Interviewer: What is the target?

Designer: Subunit 2 of the H/ACA ribonucleoprotein complex from Trypanosoma cruzi.

Interviewer: And the site?

Designer: It spans a loop near the N-terminus, neighbouring helices and the C-terminal tail. Every structure and outcome here is computed, so the effects are plausible predictions that remain unverified.

Interviewer: The target sequence is: MTAEISEKAFPLAGDRLTQTILDLVQEASNAKMIKKGANEATKALNRGIADLIVLAGDTNPIEILLHLPLLCEDKNVPYVFVPSKTALGRAAQVSRNAVALAILQSENSPVSAKVQAVKLEIERLL

The starting antibody Fv, numbered sequentially along each chain, is: VH: EVQLVESGGGLVQPGGSLRLSCAASGYTSSPYIIHWVRQAPGKGLEWVGMIISRRGIIRFNPNFKDRFTISADTSKNTAYLQMNSLRAEDTAVYYCATTRAGSPVLAYWGQGTLVTVSS VL: DIQMTQSPSSLSASVGDRVTITCKSSQSLSYDGGGETYLAWYQQKPGKAPKLLIYWADKLQSGVPSRFSGSGSGTDFTLTISSLQPEDFATYYCQQYYSKPWTFGQGTKVEIK

What happens with light-chain Y38H and D58S?

Designer: Light-chain Tyr38, in CDR-L1, hydrogen-bonds to target Glu121 and rests against Arg124, while Asp58, in CDR-L2, forms a salt bridge with target Arg16. Predicted binding is greatly reduced, and no reliable pose emerges. The shorter side chains may miss those partners, though their effects can't be separated.

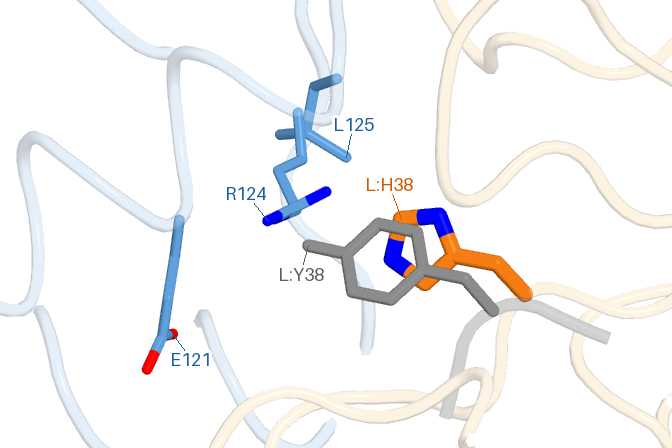
Light-chain Y38H near target Glu121, Arg124 and Leu125, with the old side chain gray, the new one orange and target residues blue. The close-ups each come from a single predicted structure, whose polar contacts are dashed; the text goes by what most predictions agree on, which may be fewer bonds.

Interviewer: How about light-chain D32P and E36D?

Designer: Both are in CDR-L1. Asp32 has no lasting contact, while Glu36 lies against target Gly14 and Arg16 and hydrogen-bonds to the backbone of Asp15, Arg16 and Leu17. Predicted affinity rises, making this the incumbent, the best design so far. The new aspartate keeps those contacts, and proline may stiffen the loop. The contacts don't explain the gain: the aspartate sits near the like-charged target Glu121, and light-chain Tyr38, Asp58 and Tyr98 each lose a polar bond.

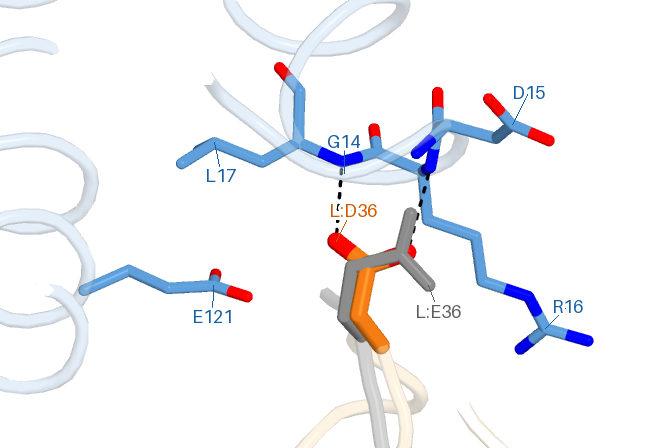
Light-chain E36D beside target Gly14, Asp15, Arg16, Leu17 and Glu121.

Interviewer: What about light-chain Y98E and S99A?

Designer: In CDR-L3, Tyr98 leans on target Arg124 and hydrogen-bonds to it through its backbone; Ser99 only grazes it. The modelled interaction gets much weaker, with no dependable pose. Glutamate could pair with arginine, but probably can't replace a ring's broad surface.

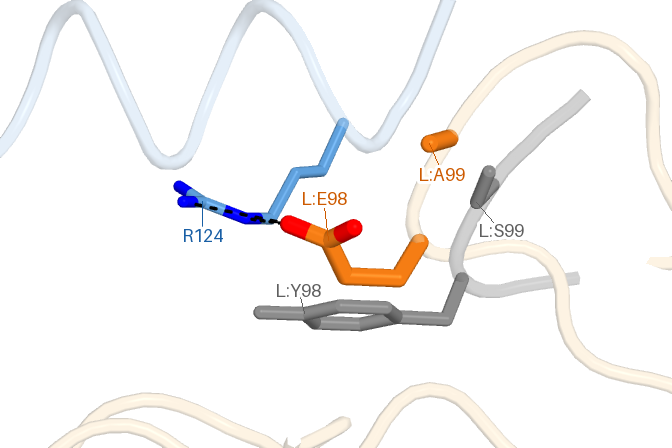
Light-chain Y98E and S99A beside target Arg124.

Interviewer: And light-chain Y98E with heavy-chain R54V?

Designer: Light-chain Tyr98 holds target Arg124 as before, and heavy-chain Arg54, in CDR-H2, brushes target Leu70. Predicted affinity falls sharply, and the pose is unresolved. Suspicion rests on Y98E, the substitution shared with the previous design.

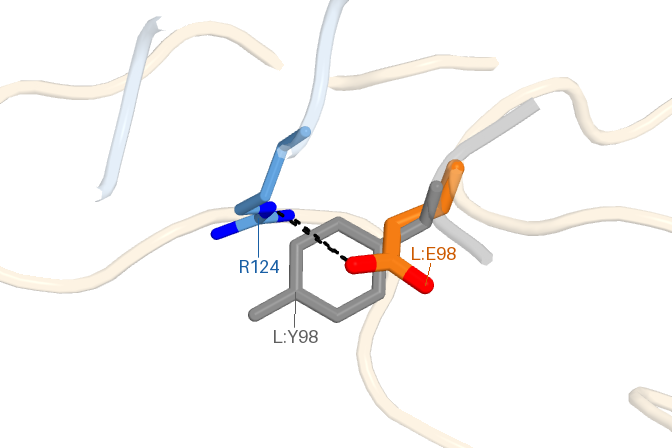
Light-chain Y98E next to target Arg124.

Interviewer: What do heavy-chain A101V and light-chain Y98K do?

Designer: Heavy-chain Ala101, in CDR-H3, touches target Ile5 and makes a backbone hydrogen bond to Glu7; light-chain Tyr98 lies on target Arg124. The pair is predicted to be strongly deleterious. Without a trustworthy pose I can only infer that lysine repels the arginine or valine crowds its surroundings.

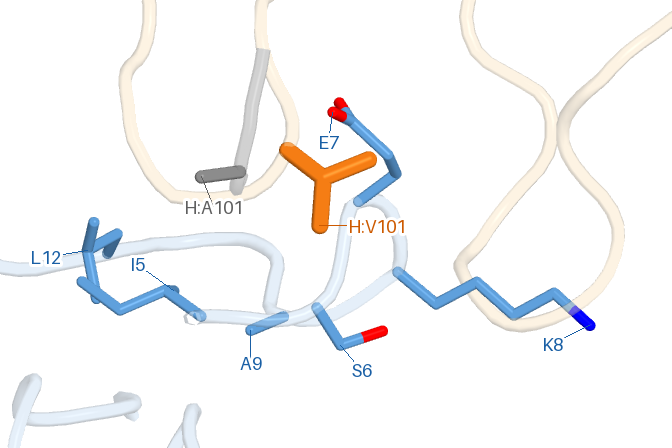
Heavy-chain A101V overlaid on the incumbent's pose, with target Ile5 through Ala9 and Leu12.

Interviewer: And heavy-chain A101I with light-chain G35E?

Designer: The alanine sits by target Ile5 and Glu7, and the CDR-L1 glycine skims target Arg16 and Glu121. Predicted binding is severely reduced, with no settled pose. Isoleucine's branch may fit poorly, or the added glutamate may repel target Glu121.

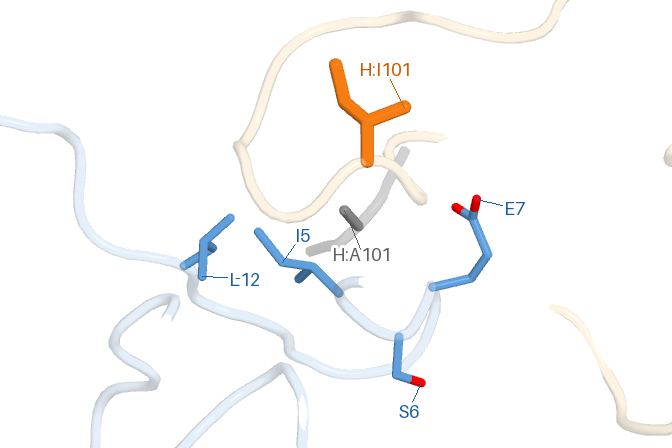
Heavy-chain A101I overlaid on the incumbent's pose, with target Ile5, Ser6, Glu7 and Leu12.

Interviewer: What of heavy-chain A101V with light-chain Y98Q?

Designer: These again alter the contacts with target Ile5 and Glu7, and with Arg124. The modelled interaction gets far weaker, and placement is uncertain. Glutamine is neutral, so charge repulsion can't explain this one. The missing ring or the branched valine could.

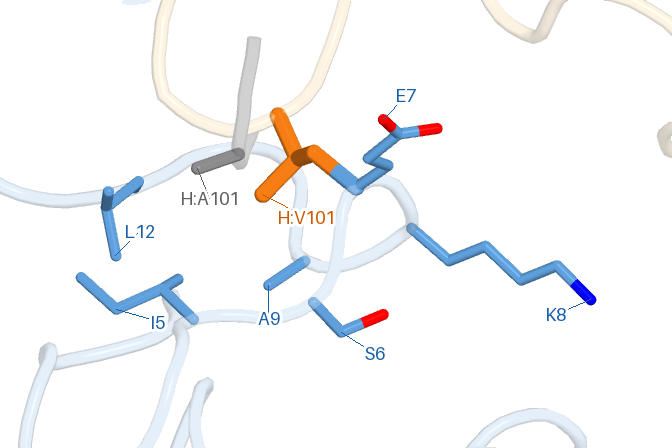
Heavy-chain A101V with target Ile5 through Ala9 and Leu12.

Interviewer: How do heavy-chain Y32H and A101K fare?

Designer: Tyr32, in CDR-H1, lightly touches target Phe10, and Ala101 meets target Ile5 and Glu7. Predicted binding is improved, and both substitutions join the incumbent. The histidine makes no stable contact. The lysine keeps the backbone bond, lies along target Ile5 and Glu7, and forms a salt bridge with Glu4. A flexible, positive side chain plausibly suits this acidic stretch, though neither substitution is isolated.

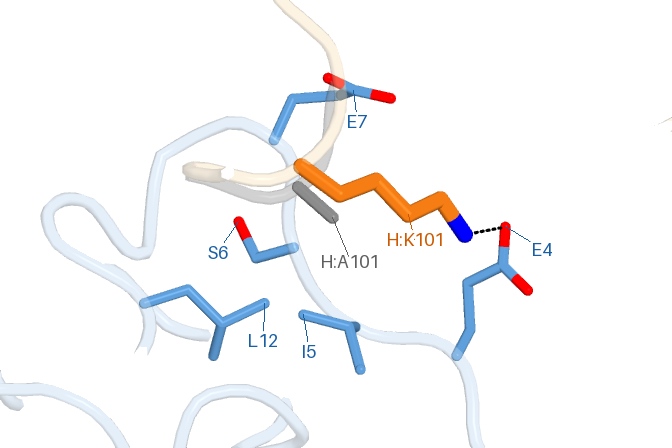
Heavy-chain A101K among target Glu4, Ile5, Ser6, Glu7 and Leu12.

Interviewer: What about heavy-chain I33P alone?

Designer: Ile33, in CDR-H1, sits against target Phe10. The substitution is predicted to be beneficial and is carried forward. Proline keeps that contact, while heavy-chain His32 now touches target Phe10 and hydrogen-bonds to the Glu7 backbone, and heavy-chain Tyr27 meets target Lys8. Proline probably shapes the loop for a closer fit. That seems to outweigh the salt bridges lost from heavy-chain Arg55, Arg100 and Lys101 to target Glu73, Glu7 and Glu4, respectively.

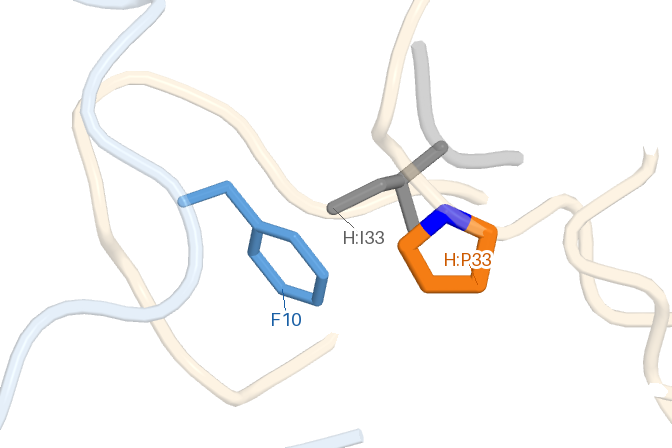
Heavy-chain I33P beside target Phe10.

Interviewer: And light-chain W56L?

Designer: Trp56, in CDR-L2, covers target Gly14 and Leu125. Predicted affinity falls. Leucine scarcely reaches the glycine and loses target Leu125, and light-chain Tyr38 comes off target Arg124. Heavy-chain Arg100 and Lys101 regain their salt bridges, but these apparently can't make up for tryptophan's wide, flat surface.

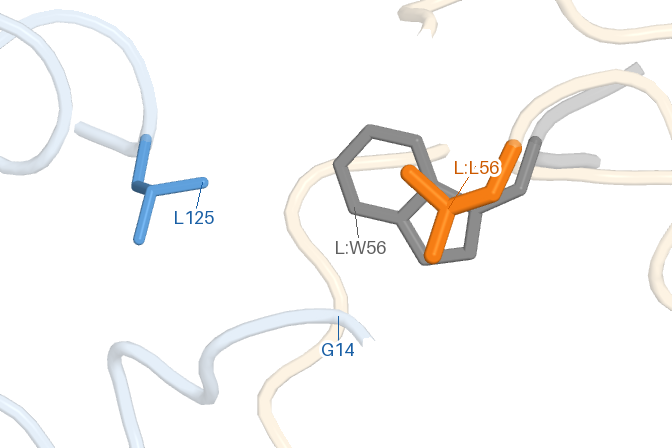
Light-chain W56L near target Gly14 and Leu125.

Interviewer: What happens with heavy-chain I52V and light-chain Y98W?

Designer: The CDR-H2 isoleucine now contacts target Leu126, and the tyrosine lies on target Arg124. The modelled interaction gets weaker. Tryptophan preserves the packing and backbone bond, whereas valine loses its contact. The shortened hydrophobic side chain may be the cost, although the larger ring could contribute.

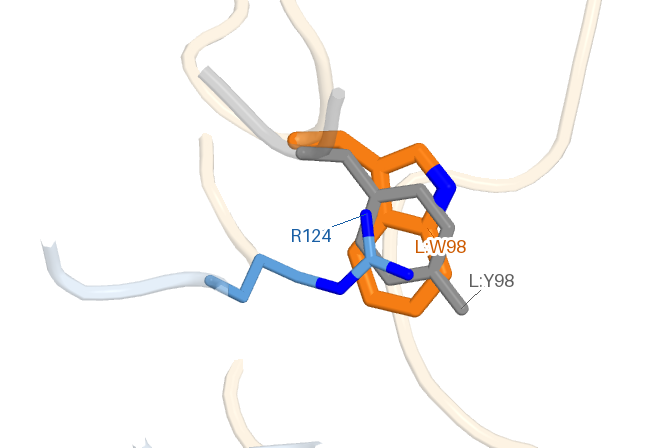
Light-chain Y98W beside target Arg124.

Interviewer: How about heavy-chain K101R and light-chain G33D?

Designer: The lysine rests on target Glu7, and the CDR-L1 glycine has no regular partner. Predicted binding is essentially unchanged, so the incumbent stays. Arginine forms salt bridges with target Glu4 and Glu7 and a backbone bond to Glu7, while the aspartate finds no partner. Exposed salt bridges may add little, since water competes for the charges.

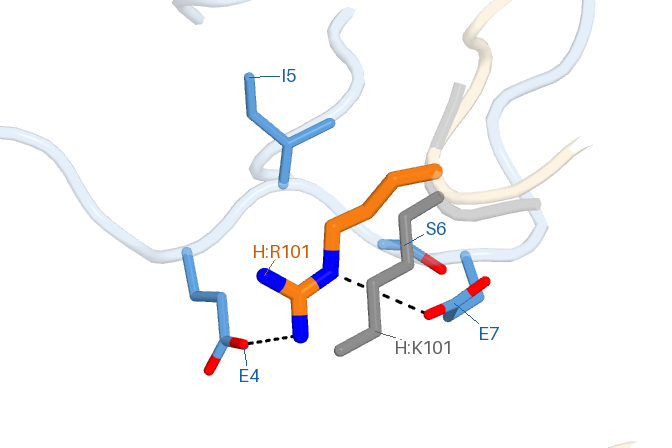
Heavy-chain K101R with target Glu4, Ile5, Ser6 and Glu7.

Interviewer: And heavy-chain H32F with R54G?

Designer: His32 bonds to the target's Glu7 backbone and touches Phe10. Arg54 now lies against target Leu70 and pairs with Glu73. Predicted binding is reduced. Neither replacement holds a contact, and although heavy-chain Arg55 picks up target Glu73, it lets go of Leu126. Phenylalanine lacks histidine's hydrogen-bonding nitrogens and glycine has no side chain, so both could matter.

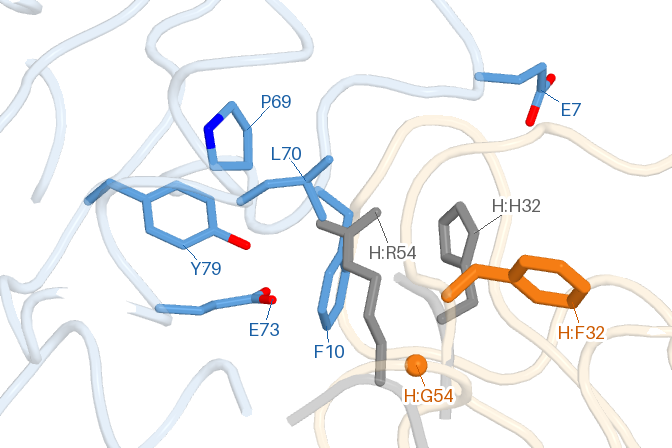
Heavy-chain R54G and H32F with target Glu7, Phe10, Pro69, Leu70, Glu73 and Tyr79.

Interviewer: What do light-chain Y38D and Y98D do?

Designer: Both tyrosines press against target Arg124, the second also bonding through its backbone. Predicted affinity falls steeply. The aspartate at 38 has no consistent contact, and the one at 98 hardly reaches the arginine. Light-chain Tyr31 and Trp56 also lose target Glu121 and Leu125, respectively. This arginine appears to prefer aromatic cover to short acidic partners.

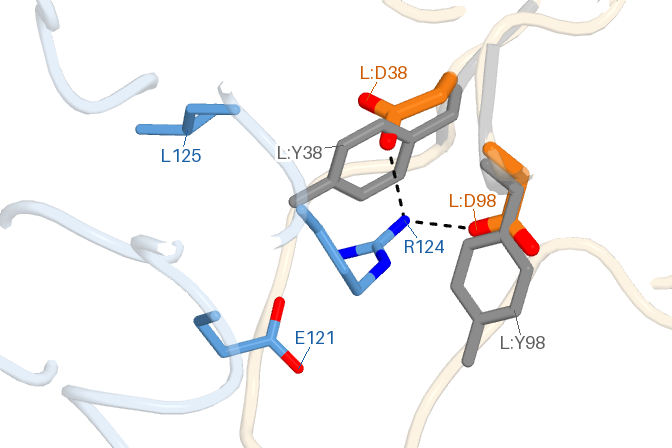
Light-chain Y38D and Y98D with target Glu121, Arg124 and Leu125.

Interviewer: What about heavy-chain P31Y and light-chain G35M?

Designer: The CDR-H1 proline nestles against target Phe10, and the glycine just brushes target Arg16. Together they are predicted to be deleterious. Methionine gains contacts with target Thr20 and Glu121, but tyrosine only skims target Lys8, Phe10 and Leu66, and heavy-chain Tyr27 loses target Lys8. A looser fit around the phenylalanine may be responsible, as may losing glycine's flexibility.

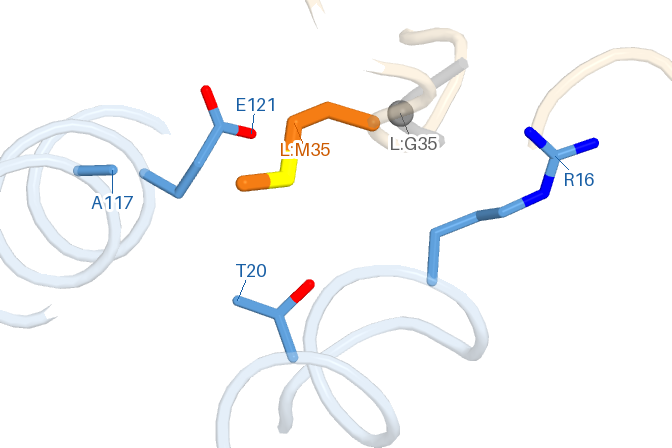
Light-chain G35M with target Arg16, Thr20, Ala117 and Glu121.

Interviewer: And heavy-chain P33F with light-chain D36E?

Designer: The proline touches target Phe10, and the aspartate bonds to the backbone of target Asp15 through Leu17. The modelled interaction gets much weaker, leaving no credible pose. Glutamate makes those same bonds in the starting design, so the bulky new phenylalanine is the likelier cause.

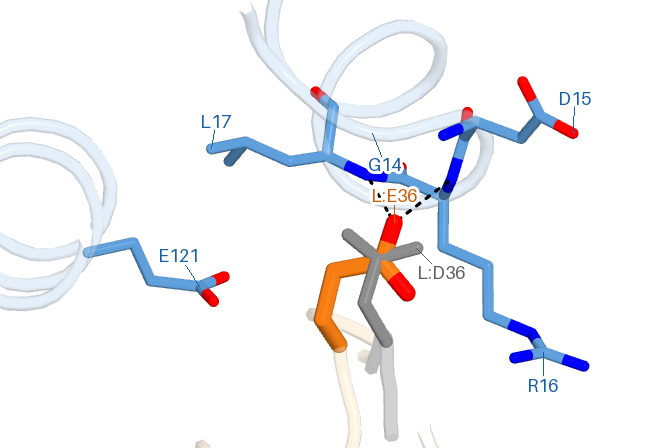
Light-chain D36E near target Gly14 through Leu17 and Glu121.

Interviewer: How do light-chain D36N and Y97W fare?

Designer: Asp36 holds that same stretch of target backbone, and Tyr97, in CDR-L3, is at the edge of target Arg124. Predicted binding is greatly reduced. The pose shifts, neither new residue keeps a contact, and heavy-chain Tyr27, His32 and Ile52 lose interactions too. Backbone NH groups at the start of a helix favor a negative partner, which asparagine isn't, though tryptophan's bulk may also interfere.

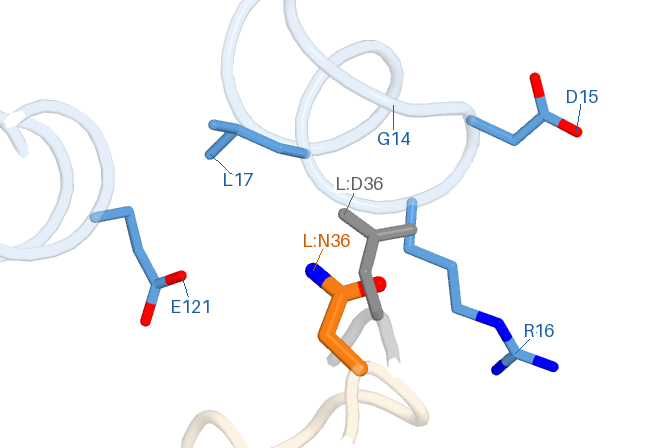
Light-chain D36N near target Gly14 through Leu17 and Glu121.

Interviewer: Which design is best overall?

Designer: The one carrying light-chain D32P and E36D with heavy-chain Y32H, I33P and A101K. Its predicted binding is greatly improved over the start, and its interface is modelled with confidence.

Its sequence is: VH: EVQLVESGGGLVQPGGSLRLSCAASGYTSSPHPIHWVRQAPGKGLEWVGMIISRRGIIRFNPNFKDRFTISADTSKNTAYLQMNSLRAEDTAVYYCATTRKGSPVLAYWGQGTLVTVSS VL: DIQMTQSPSSLSASVGDRVTITCKSSQSLSYPGGGDTYLAWYQQKPGKAPKLLIYWADKLQSGVPSRFSGSGSGTDFTLTISSLQPEDFATYYCQQYYSKPWTFGQGTKVEIK

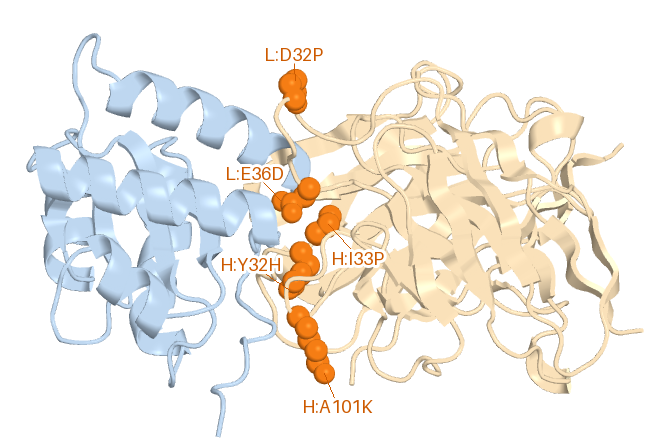
The whole final complex, with the target pale blue, the binder pale orange and side chains that differ from the start as orange spheres.

Interviewer: So what does this target want from a binder?

Designer: The predictions favor aromatic cover on the target's C-terminal helix: light-chain Tyr31, Tyr38 and Tyr98 around target Arg124, and light-chain Trp56 across target Gly14 and Leu125. They favor a carboxylate at light-chain 36 for the backbone of target Asp15 through Leu17, with light-chain Lys59 pairing with target Asp15.

Target Phe10 suits a compact loop of heavy-chain Pro31, His32 and Pro33. Long, positive side chains fit at heavy-chain 101, by target Glu7, and at heavy-chain 54, by target Leu70 and Glu73. Target Leu126 takes packing from heavy-chain Ile52 and Arg55 and a backbone hydrogen bond from light-chain Lys100.

The predictions discourage replacing light-chain Tyr38, Trp56 or Tyr98, neutralizing light-chain 36, putting large rings at heavy-chain 31 or 33, and placing branched hydrophobic residues at heavy-chain 101. Most of that evidence comes from paired substitutions, so individual assignments are tentative. Throughout, a close fit appears to count for more than extra salt bridges.